Designing a minibinder for a bacterial ferritin-like protein

A glutamate stands in the middle of this site, its acidic side chain sharing a helical face with leucine, valine and threonine. The target is a bacterial ferritin-like domain-containing protein, and the binder is a three-helix miniprotein of 68 residues. Every structure and binding verdict here comes from computation, not experiment.

Target sequence: MKANNSLSPEELSSKLGKLFEEELKDIYWAEKALTSALPKMISKATSAELVQALEDHLAETEEQISRVEQVFQLLGKDPSAKKCEAMAGLIKEAEELMEESDEGVMRDAAIISAAQKVEHYEIASYGTLRSFAQTLGLEEAVSILDLTLEEEKNADLTLTEVAVTAVNLEAAGENEE

Starting binder: QRRDRDGLTFAERLQDELTRRARRQGREGARFLRLQLRYRRTGSDDDLIAAKAALFALAAAIQREARQ

Co-folded model of the target and the binder:
């Protein structure tokens, strides 16, 4: 016997559907903000490996924006952005850290640190969106969101791999010379 | 996906260098390569976390050797 104060399946789906849409607006804004922020990080980076990783991610971000728009289409909605205060804060901190760091190894470390925080925000956001889409029975949206989530996880690992190789290469080449 | 003079993408060059470094570090290197492969097969969050932890341990081993 179920309690009478439970939400009906339609009411739960409607409220969860609104939360899903609000979080989608949030990540849509965040992705667009990243297309503006990544070029600045690229211009401040020194390591060729870091530059290439960021350029590859910028290209991925452009595709990920298109995928968010596809998910809006599946909802029968026009794409709409809502300012993501979390991403705005991460970008601002990245800008401050880059300005405070000496060009070269230290600034590259700052950029990697900031970029990985961004990746973890996106991993959390897309993981949540995928889970909501699964609960709502939006199978095509799940597939689209999962593709982006997988890309963000790979980008995060790549940044750590760049950090390991860039640190090692600079220790071996620059400290000895 | 752009390829360099040797016919390699950026991802392939990064992996080659990382593998070369890992092979020089014995236990930490072997563990990282195993866990990286596992993550690539499974895509799971647990395997990502394990691969990253192993990569940090590998980085520490590389840094210790560089100081000697």
């Amino acid at each position: 016997m179920k309690a009478n104060n439970s939400l009906s399946p339609e009411e739960l789906s409607s409220k969860l559907g609104k939360l899903f849409e609000e979080e989608l607006k949030d990540i849509y804004w965040a992705e667009k903000a990243l297309t503006s922020a990544l070029p600045k990080m690229i211009s401040k980076a020194t390591s060729a490996e870091l530059v290439q990783a960021l350029e590859d991610h910028l290209a991925e971000t452009e595709e990920q924006i298109s995928r968010v728009e596809q998910v809006f289409q599946l909802l029968g909605k026009d794409p709409s952005a809502k300012k993501c205060e979390a991403m705005a804060g991460l970008i601002k901190e990245a800008e401050e850290l880059m300005e405070e760091s000496d060009e070269g190894v230290m600034r590259d470390a700052a950029i990697i640190s900031a970029a990985q925080k961004v990746e973890h925000y996106e991993i959390a956001s897309y993981g949540t969106l995928r889970s909501f889409a699964q609960t709502l029975g939006l199978e095509e949206a799940v597939s689209i969101l999962d593709l982006t989530l997988e890309e963000e996880k790979n980008a995060d690992l790549t940044l750590t791999e760049v950090a390991v190789t860039a640190v090692n290469l600079e220790a071996a080449g620059e400290n000895e010379e | 996906q752009r390829r360099d003079r040797d016919g390699l993408t950026f991802a392939e060059r990064l992996q080659d260098e990382l593998t070369r470094r890992a092979r020089r570090q014995g236990r930490e290197g072997a563990r990282f390569l195993r866990l990286q492969l596992r993550y690539r097969r499974t895509g799971s969050d647990d395997d990502l976390i394990a691969a990253k932890a192993a990569l940090f341990a590998l980085a520490a081993a590389i840094q210790r050797e560089a100081r000697q």

That glutamate is target E161. The binder's first helix lies over it and reaches a neighbouring target helix at E49, Q52 and A53, while its third helix follows the target from K153 to N168. Each variant is compared with the reference, the best design so far, which is initially the starting binder.

F56, on the binder's third helix, rests against target T160. Would you say F56→Y pushes affinity up or down?

Result: Neither direction, the prediction says, so F56 stays. Tyrosine keeps the T160 contact, while target V164 gains binder L18 and loses A59. The ring seems to do the same job with or without a hydroxyl.

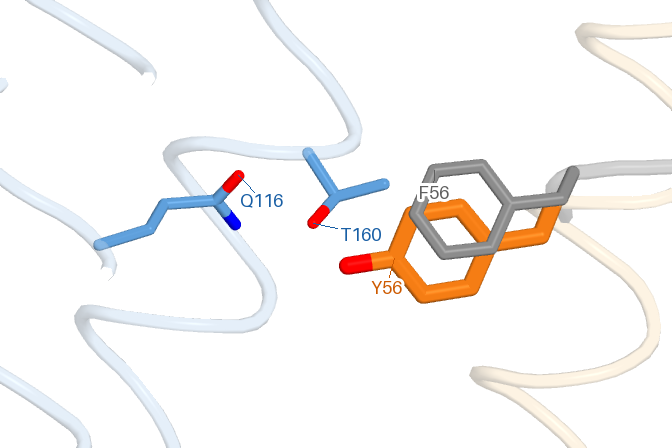
F56→Y, with the old side chain in gray, the new one in orange, and target Q116 and T160 in blue. Dashes in these pictures mark polar contacts in a single prediction; the text counts only contacts that most of the models share.

Next door, binder L55 nestles among target T160, E161 and V164. What is L55→Q likely to do to binding?

Result: Likely diminish it, so L55 stays. The model cannot place this variant reliably. Leucine probably covers the methyl groups of T160 and V164, where an amide would shed water with little in return.

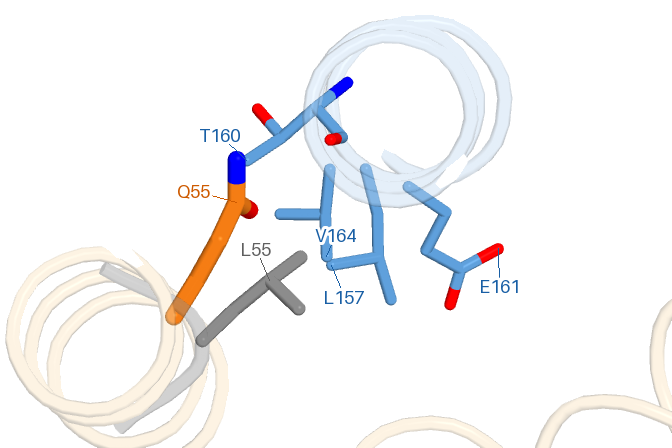
L55→Q overlaid on the reference pose, with target T160, E161 and V164.

Farther along the third helix, I62 leans on target N168. Weaker or stronger: the binder with I62→P?

Result: Weaker, as modelled, and I62 remains. No dependable binding geometry emerges. Proline lacks the backbone NH needed for helical hydrogen bonding, so it may distort the helix itself.

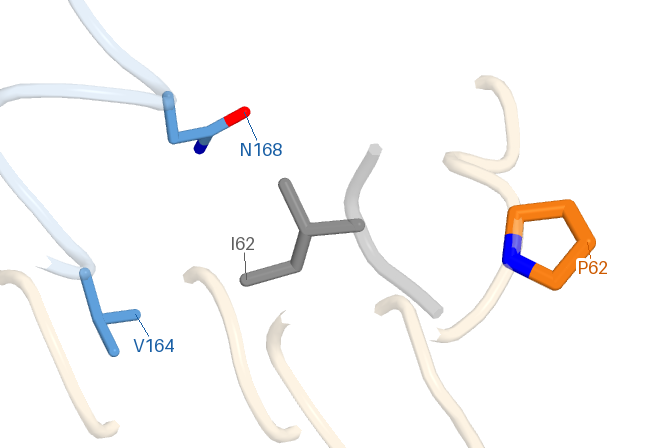
I62→P overlaid on the reference pose, with target V164 and N168.

L18, on the binder's first helix, touches target E161. Can L18→N be regarded as beneficial for engaging the target?

Result: No, it is predicted to be detrimental, and leucine stays. The variant's placement is uncertain, but a polar amide plausibly makes a poorer partner for the carbon stem of the glutamate.

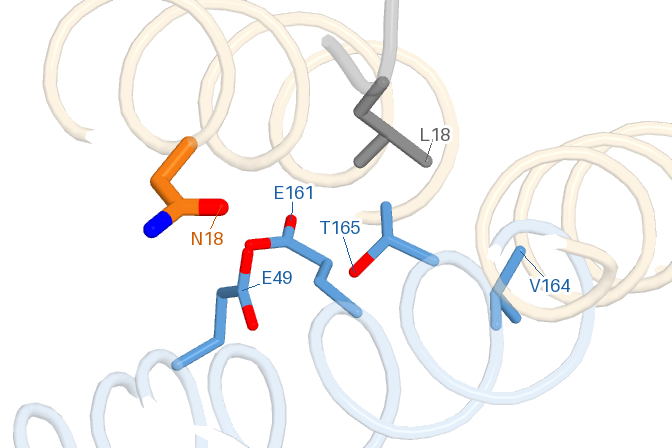
L18→N overlaid on the reference pose, with target E161, V164 and T165.

Early in the first helix, binder F10 lies across target E49, Q52 and A53. Is this binder improved by F10→H?

Result: It appears not; predicted binding worsens, and the substitution is dropped. The model finds no convincing arrangement. Histidine is still a flat ring, so its polarity may be the trouble.

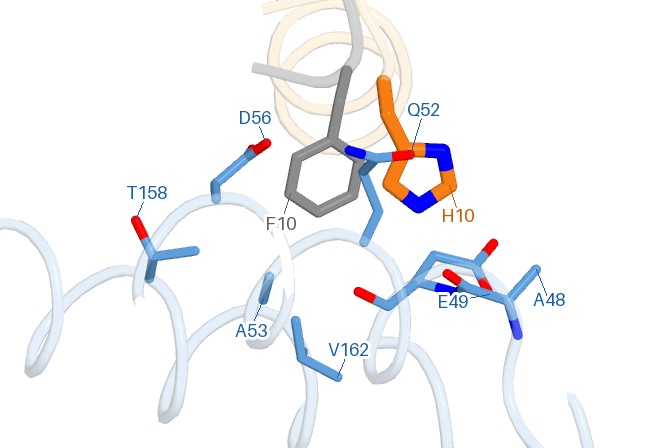
F10→H beside target E49, Q52 and A53.

The target patch under F10 includes acidic E49, with D56 nearby. I'd welcome your opinion on whether F10→K moves affinity up or down.

Result: Down, by computation, so the reference holds. There is no trustworthy pose to inspect. Any attraction to the acids probably fails to repay the cost of putting a charge over target A53.

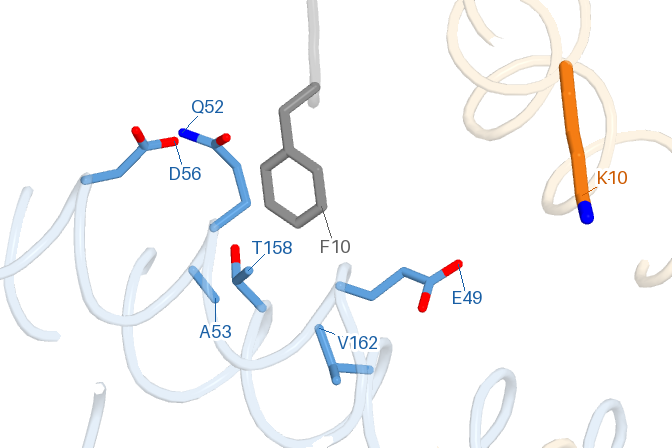
F10→K overlaid on the reference pose, with target E49, A53 and D56.

A51, on the binder's third helix, has no consistent contact with the target. What is A51→L likely to do to binding?

Result: Likely enhance it, and this variant becomes the reference. L51 reaches target L157. Elsewhere, binder F10 picks up target V162, while hydrogen bonds from binder R21 to target N168 and binder Q36 to target E161 disappear. Covering an exposed leucine appears to be worth more than those polar links.

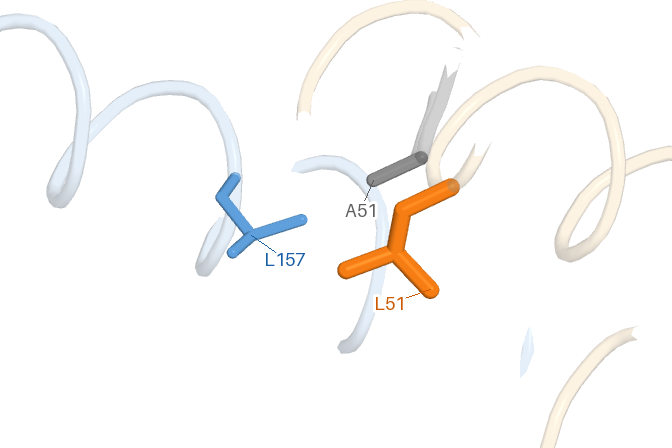
A51→L beside target L157.

In the new reference, first-helix L14 sits against target E161 and T165. Weaker or stronger: the binder with L14→R?

Result: Weaker in the prediction, so L14 is kept. The variant has no well-defined placement. Although arginine could pair with glutamate, this spot seems to call for compact nonpolar packing along the side of E161.

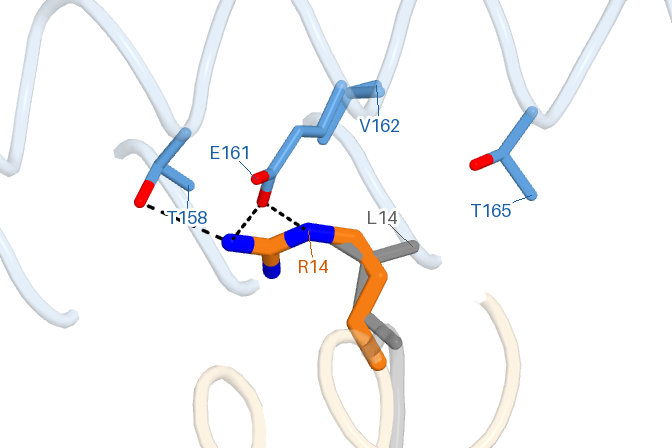
L14→R beside target E161, V162 and T165.

Binder F10 now touches target V162 as well as E49, Q52 and A53. Can F10→R be considered beneficial for engagement?

Result: No, it is predicted to be severely detrimental and is discarded. The complex cannot be modelled with confidence. As with lysine, a charged group probably suits the alanine and valine beneath it poorly.

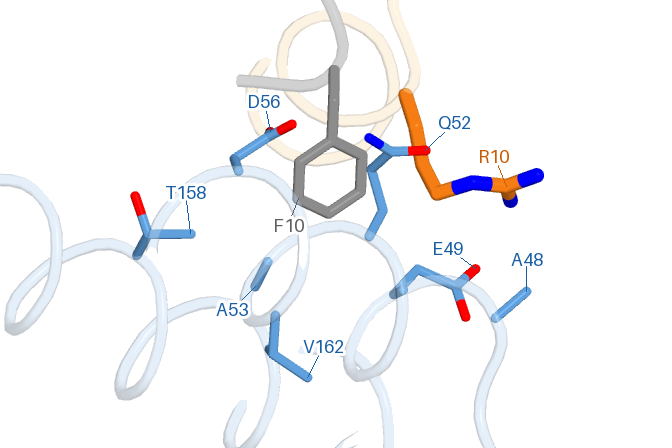
F10→R beside target E49, Q52, A53 and V162.

Binder L18 still rests on target E161. Is the binder improved by L18→E?

Result: It appears not; computed binding worsens sharply, and L18 stays. No reliable pose is found. The substitution likely both removes nonpolar packing and brings two negative charges together.

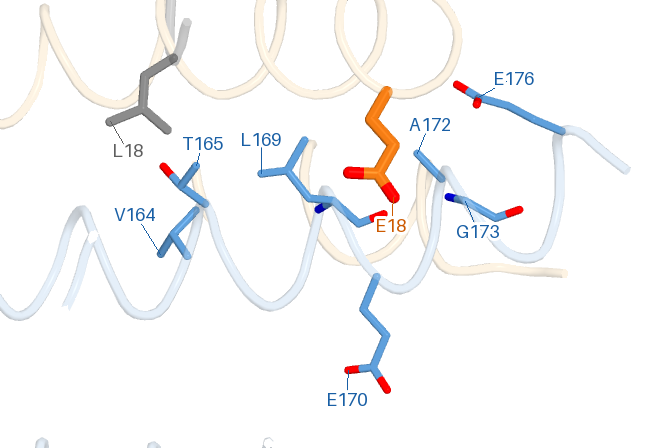
L18→E overlaid on the reference pose, with target V164, T165 and L169.

F10→Y adds a hydroxyl to the binder ring that meets target E49, Q52, A53 and V162. In your opinion, does affinity go up or down?

Result: Down, as predicted, leaving the reference unchanged. The binding arrangement becomes uncertain. A hydroxyl that is tolerated at binder position 56 may lack room or a hydrogen-bond partner here.

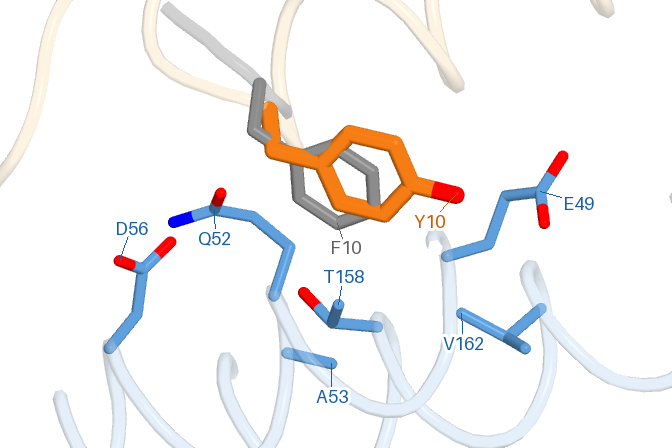
F10→Y beside target E49, Q52, A53 and V162.

Near the end of the third helix, binder A66 touches target A171. What is A66→S likely to do to binding?

Result: Likely nothing, so alanine remains. Serine only grazes target A171 and N175. This edge of the interface presumably contributes little with either small residue.

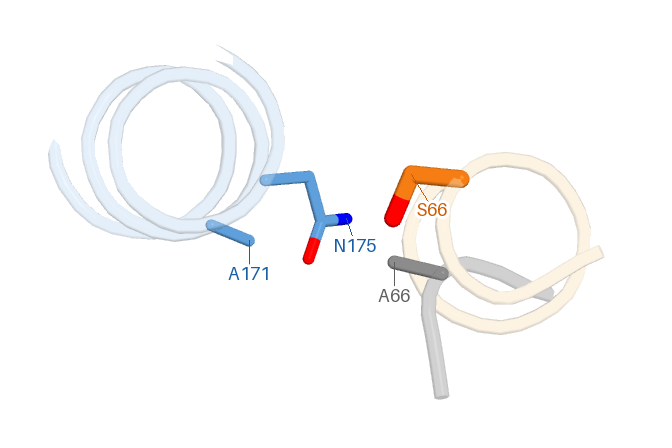
A66→S beside target A171 and N175.

Binder L51 lies against target L157. Weaker or stronger: the binder with L51→E?

Result: Weaker, according to the model, and L51 is retained. The variant finds no settled position. A carboxylate would be a poor cover for L157, supporting the idea that nonpolar character matters here as well as reach.

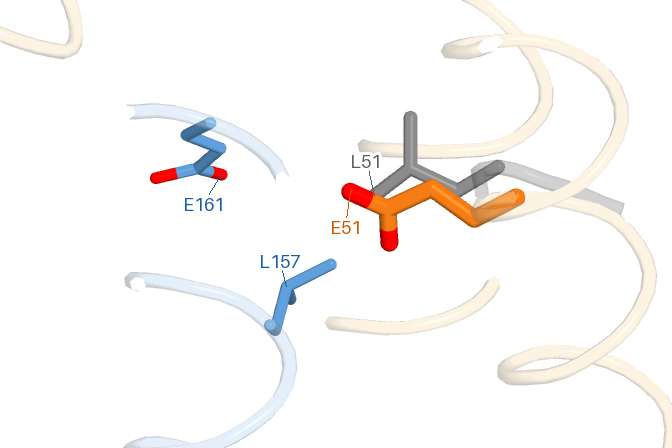
L51→E beside target L157 and E161.

F10→L puts a branched aliphatic side chain where the binder's ring meets target E49, Q52, A53 and V162. Can it be regarded as beneficial?

Result: Yes, it is predicted to be beneficial, and it joins A51→L in the reference. L10 keeps target E49, Q52 and A53 and trades V162 for T158. Target Q52 also gains packing from binder R2 and a hydrogen bond from binder R13. A smaller side chain that remains wholly nonpolar may let this end of the binder settle more snugly.

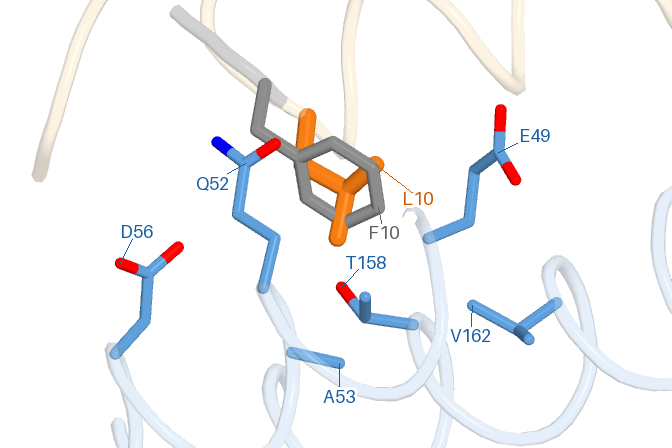
F10→L beside target E49, Q52, A53 and T158.

Binder L18 now contacts target E161 and T165. Is this binder improved by L18→F?

Result: It appears not; predicted binding hardly changes, and leucine stays. F18 touches target E161 and V164. The backbone of binder G43 gains a hydrogen bond to target K153, while binder R13 loses its bond to target Q52. Position 18 seems to care more about hydrophobicity than exact shape.

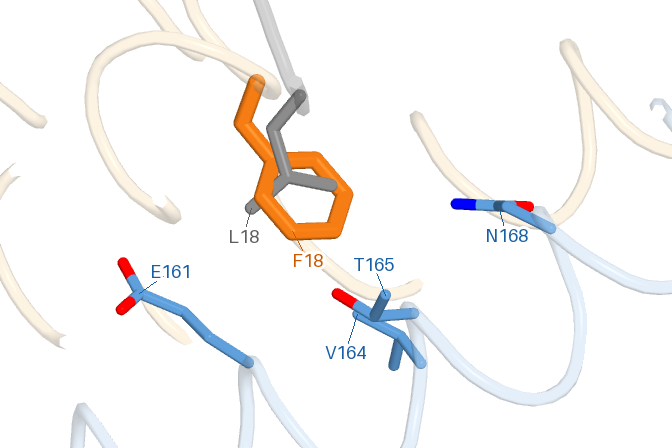
L18→F beside target E161, V164 and T165.

Q15, on the binder's first helix, only brushes target E161. Do you expect Q15→Y to push affinity up or down?

Result: Down, by a large computed margin, so Q15 stays. No credible pose emerges, and so faint an original contact does not explain the loss. Perhaps a rigid ring cannot fit this close to the centre of the interface.

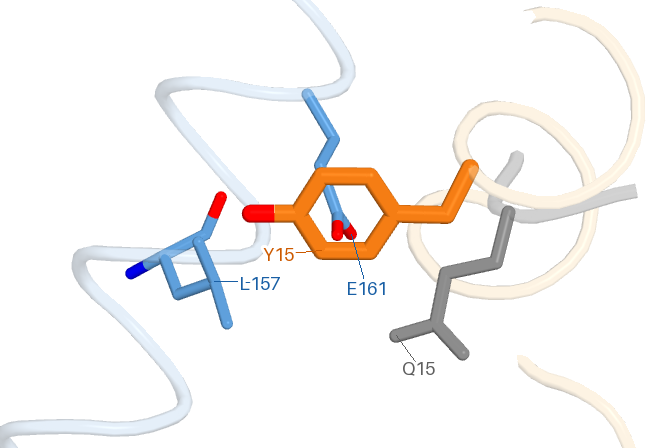
Q15→Y overlaid on the reference pose, with target L157 and E161.

At the start of the third helix, binder D45 forms a salt bridge with target K153. What is D45→I likely to do to binding?

Result: Likely enhance it, and the substitution is carried into the reference. I45 lies along K153, which also hydrogen-bonds to the backbone of binder G43. Binder Q1 gains a hydrogen bond to target E60, and binder Q15 settles against target E161. Exposed salt bridges are often worth little, so covering the lysine's carbon chain while a backbone group meets its tip may be the better bargain.

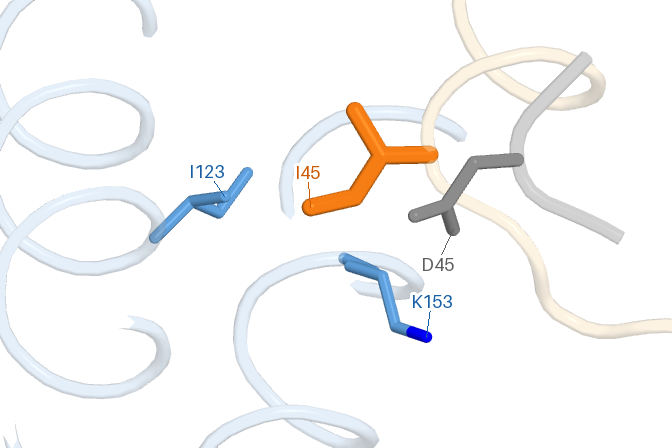
D45→I beside target I123 and K153.

In this reference, first-helix E17 makes no lasting contact with the target. Weaker or stronger: the binder with E17→K?

Result: Neither, in the model, so E17 remains. K17 forms a salt bridge with target E49, but competition from water and the cost of restraining a flexible side chain probably cancel the benefit.

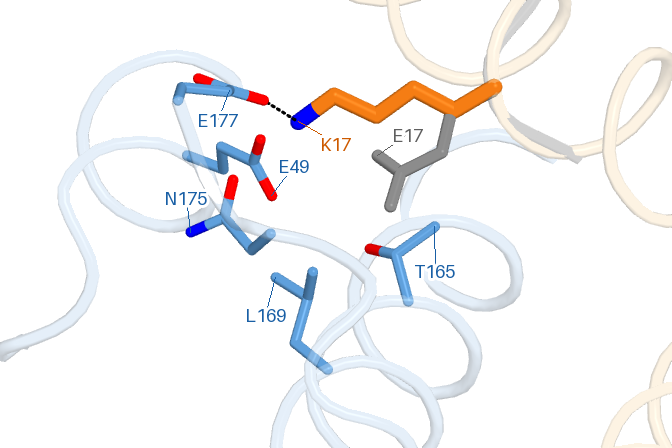
E17→K beside target E49, T165 and L169.

The best design overall carries F10→L/D45→I/A51→L. It is predicted to bind far better than the starting binder, and its interface is modelled with confidence.

Final binder: QRRDRDGLTLAERLQDELTRRARRQGREGARFLRLQLRYRRTGSIDDLIALKAALFALAAAIQREARQ

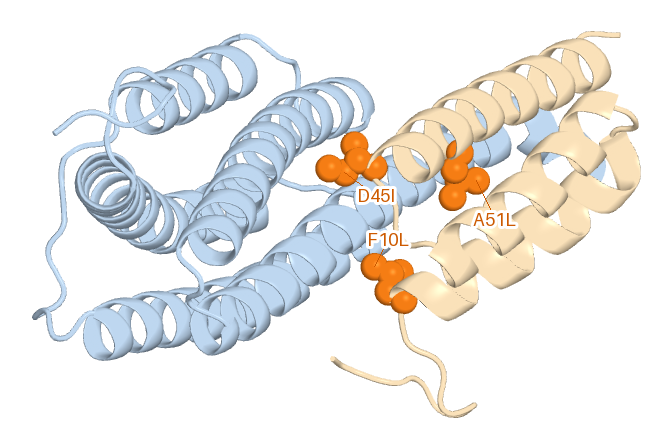
The whole final complex, with the target in pale blue, the binder in pale orange and the side chains of F10→L/D45→I/A51→L as orange spheres.

What, then, does this target want? Despite its many charges, the predictions favor nonpolar side chains over its hydrophobic residues and along the stems of its charged ones. On the binder's first helix, that means leucine at 10 against target E49, Q52 and A53, leucine at 14 against target E161, V162 and T165, and leucine or phenylalanine at 18 against target E161 and V164. On the third helix, it means isoleucine at 45 along target K153, leucine at 51 over target L157, and leucine at 55 on target T160 and V164.

Polar contacts complete the modelled interface. Binder K52 pairs with target D156 and H120, binder R2 with target E55 and D56, and binder Y39 with target N154, though no variant tests these. Binder Q15 ends up hydrogen-bonded to target E161.

The predictions disfavor polar or charged side chains at binder positions 10, 14, 18, 51 and 55, even where an opposite charge lies nearby, along with tyrosine at 15 and proline at 62. They are indifferent to the substitutions tried at 17, 56 and 66, and here they reward well-fitted nonpolar packing more than an extra surface salt bridge.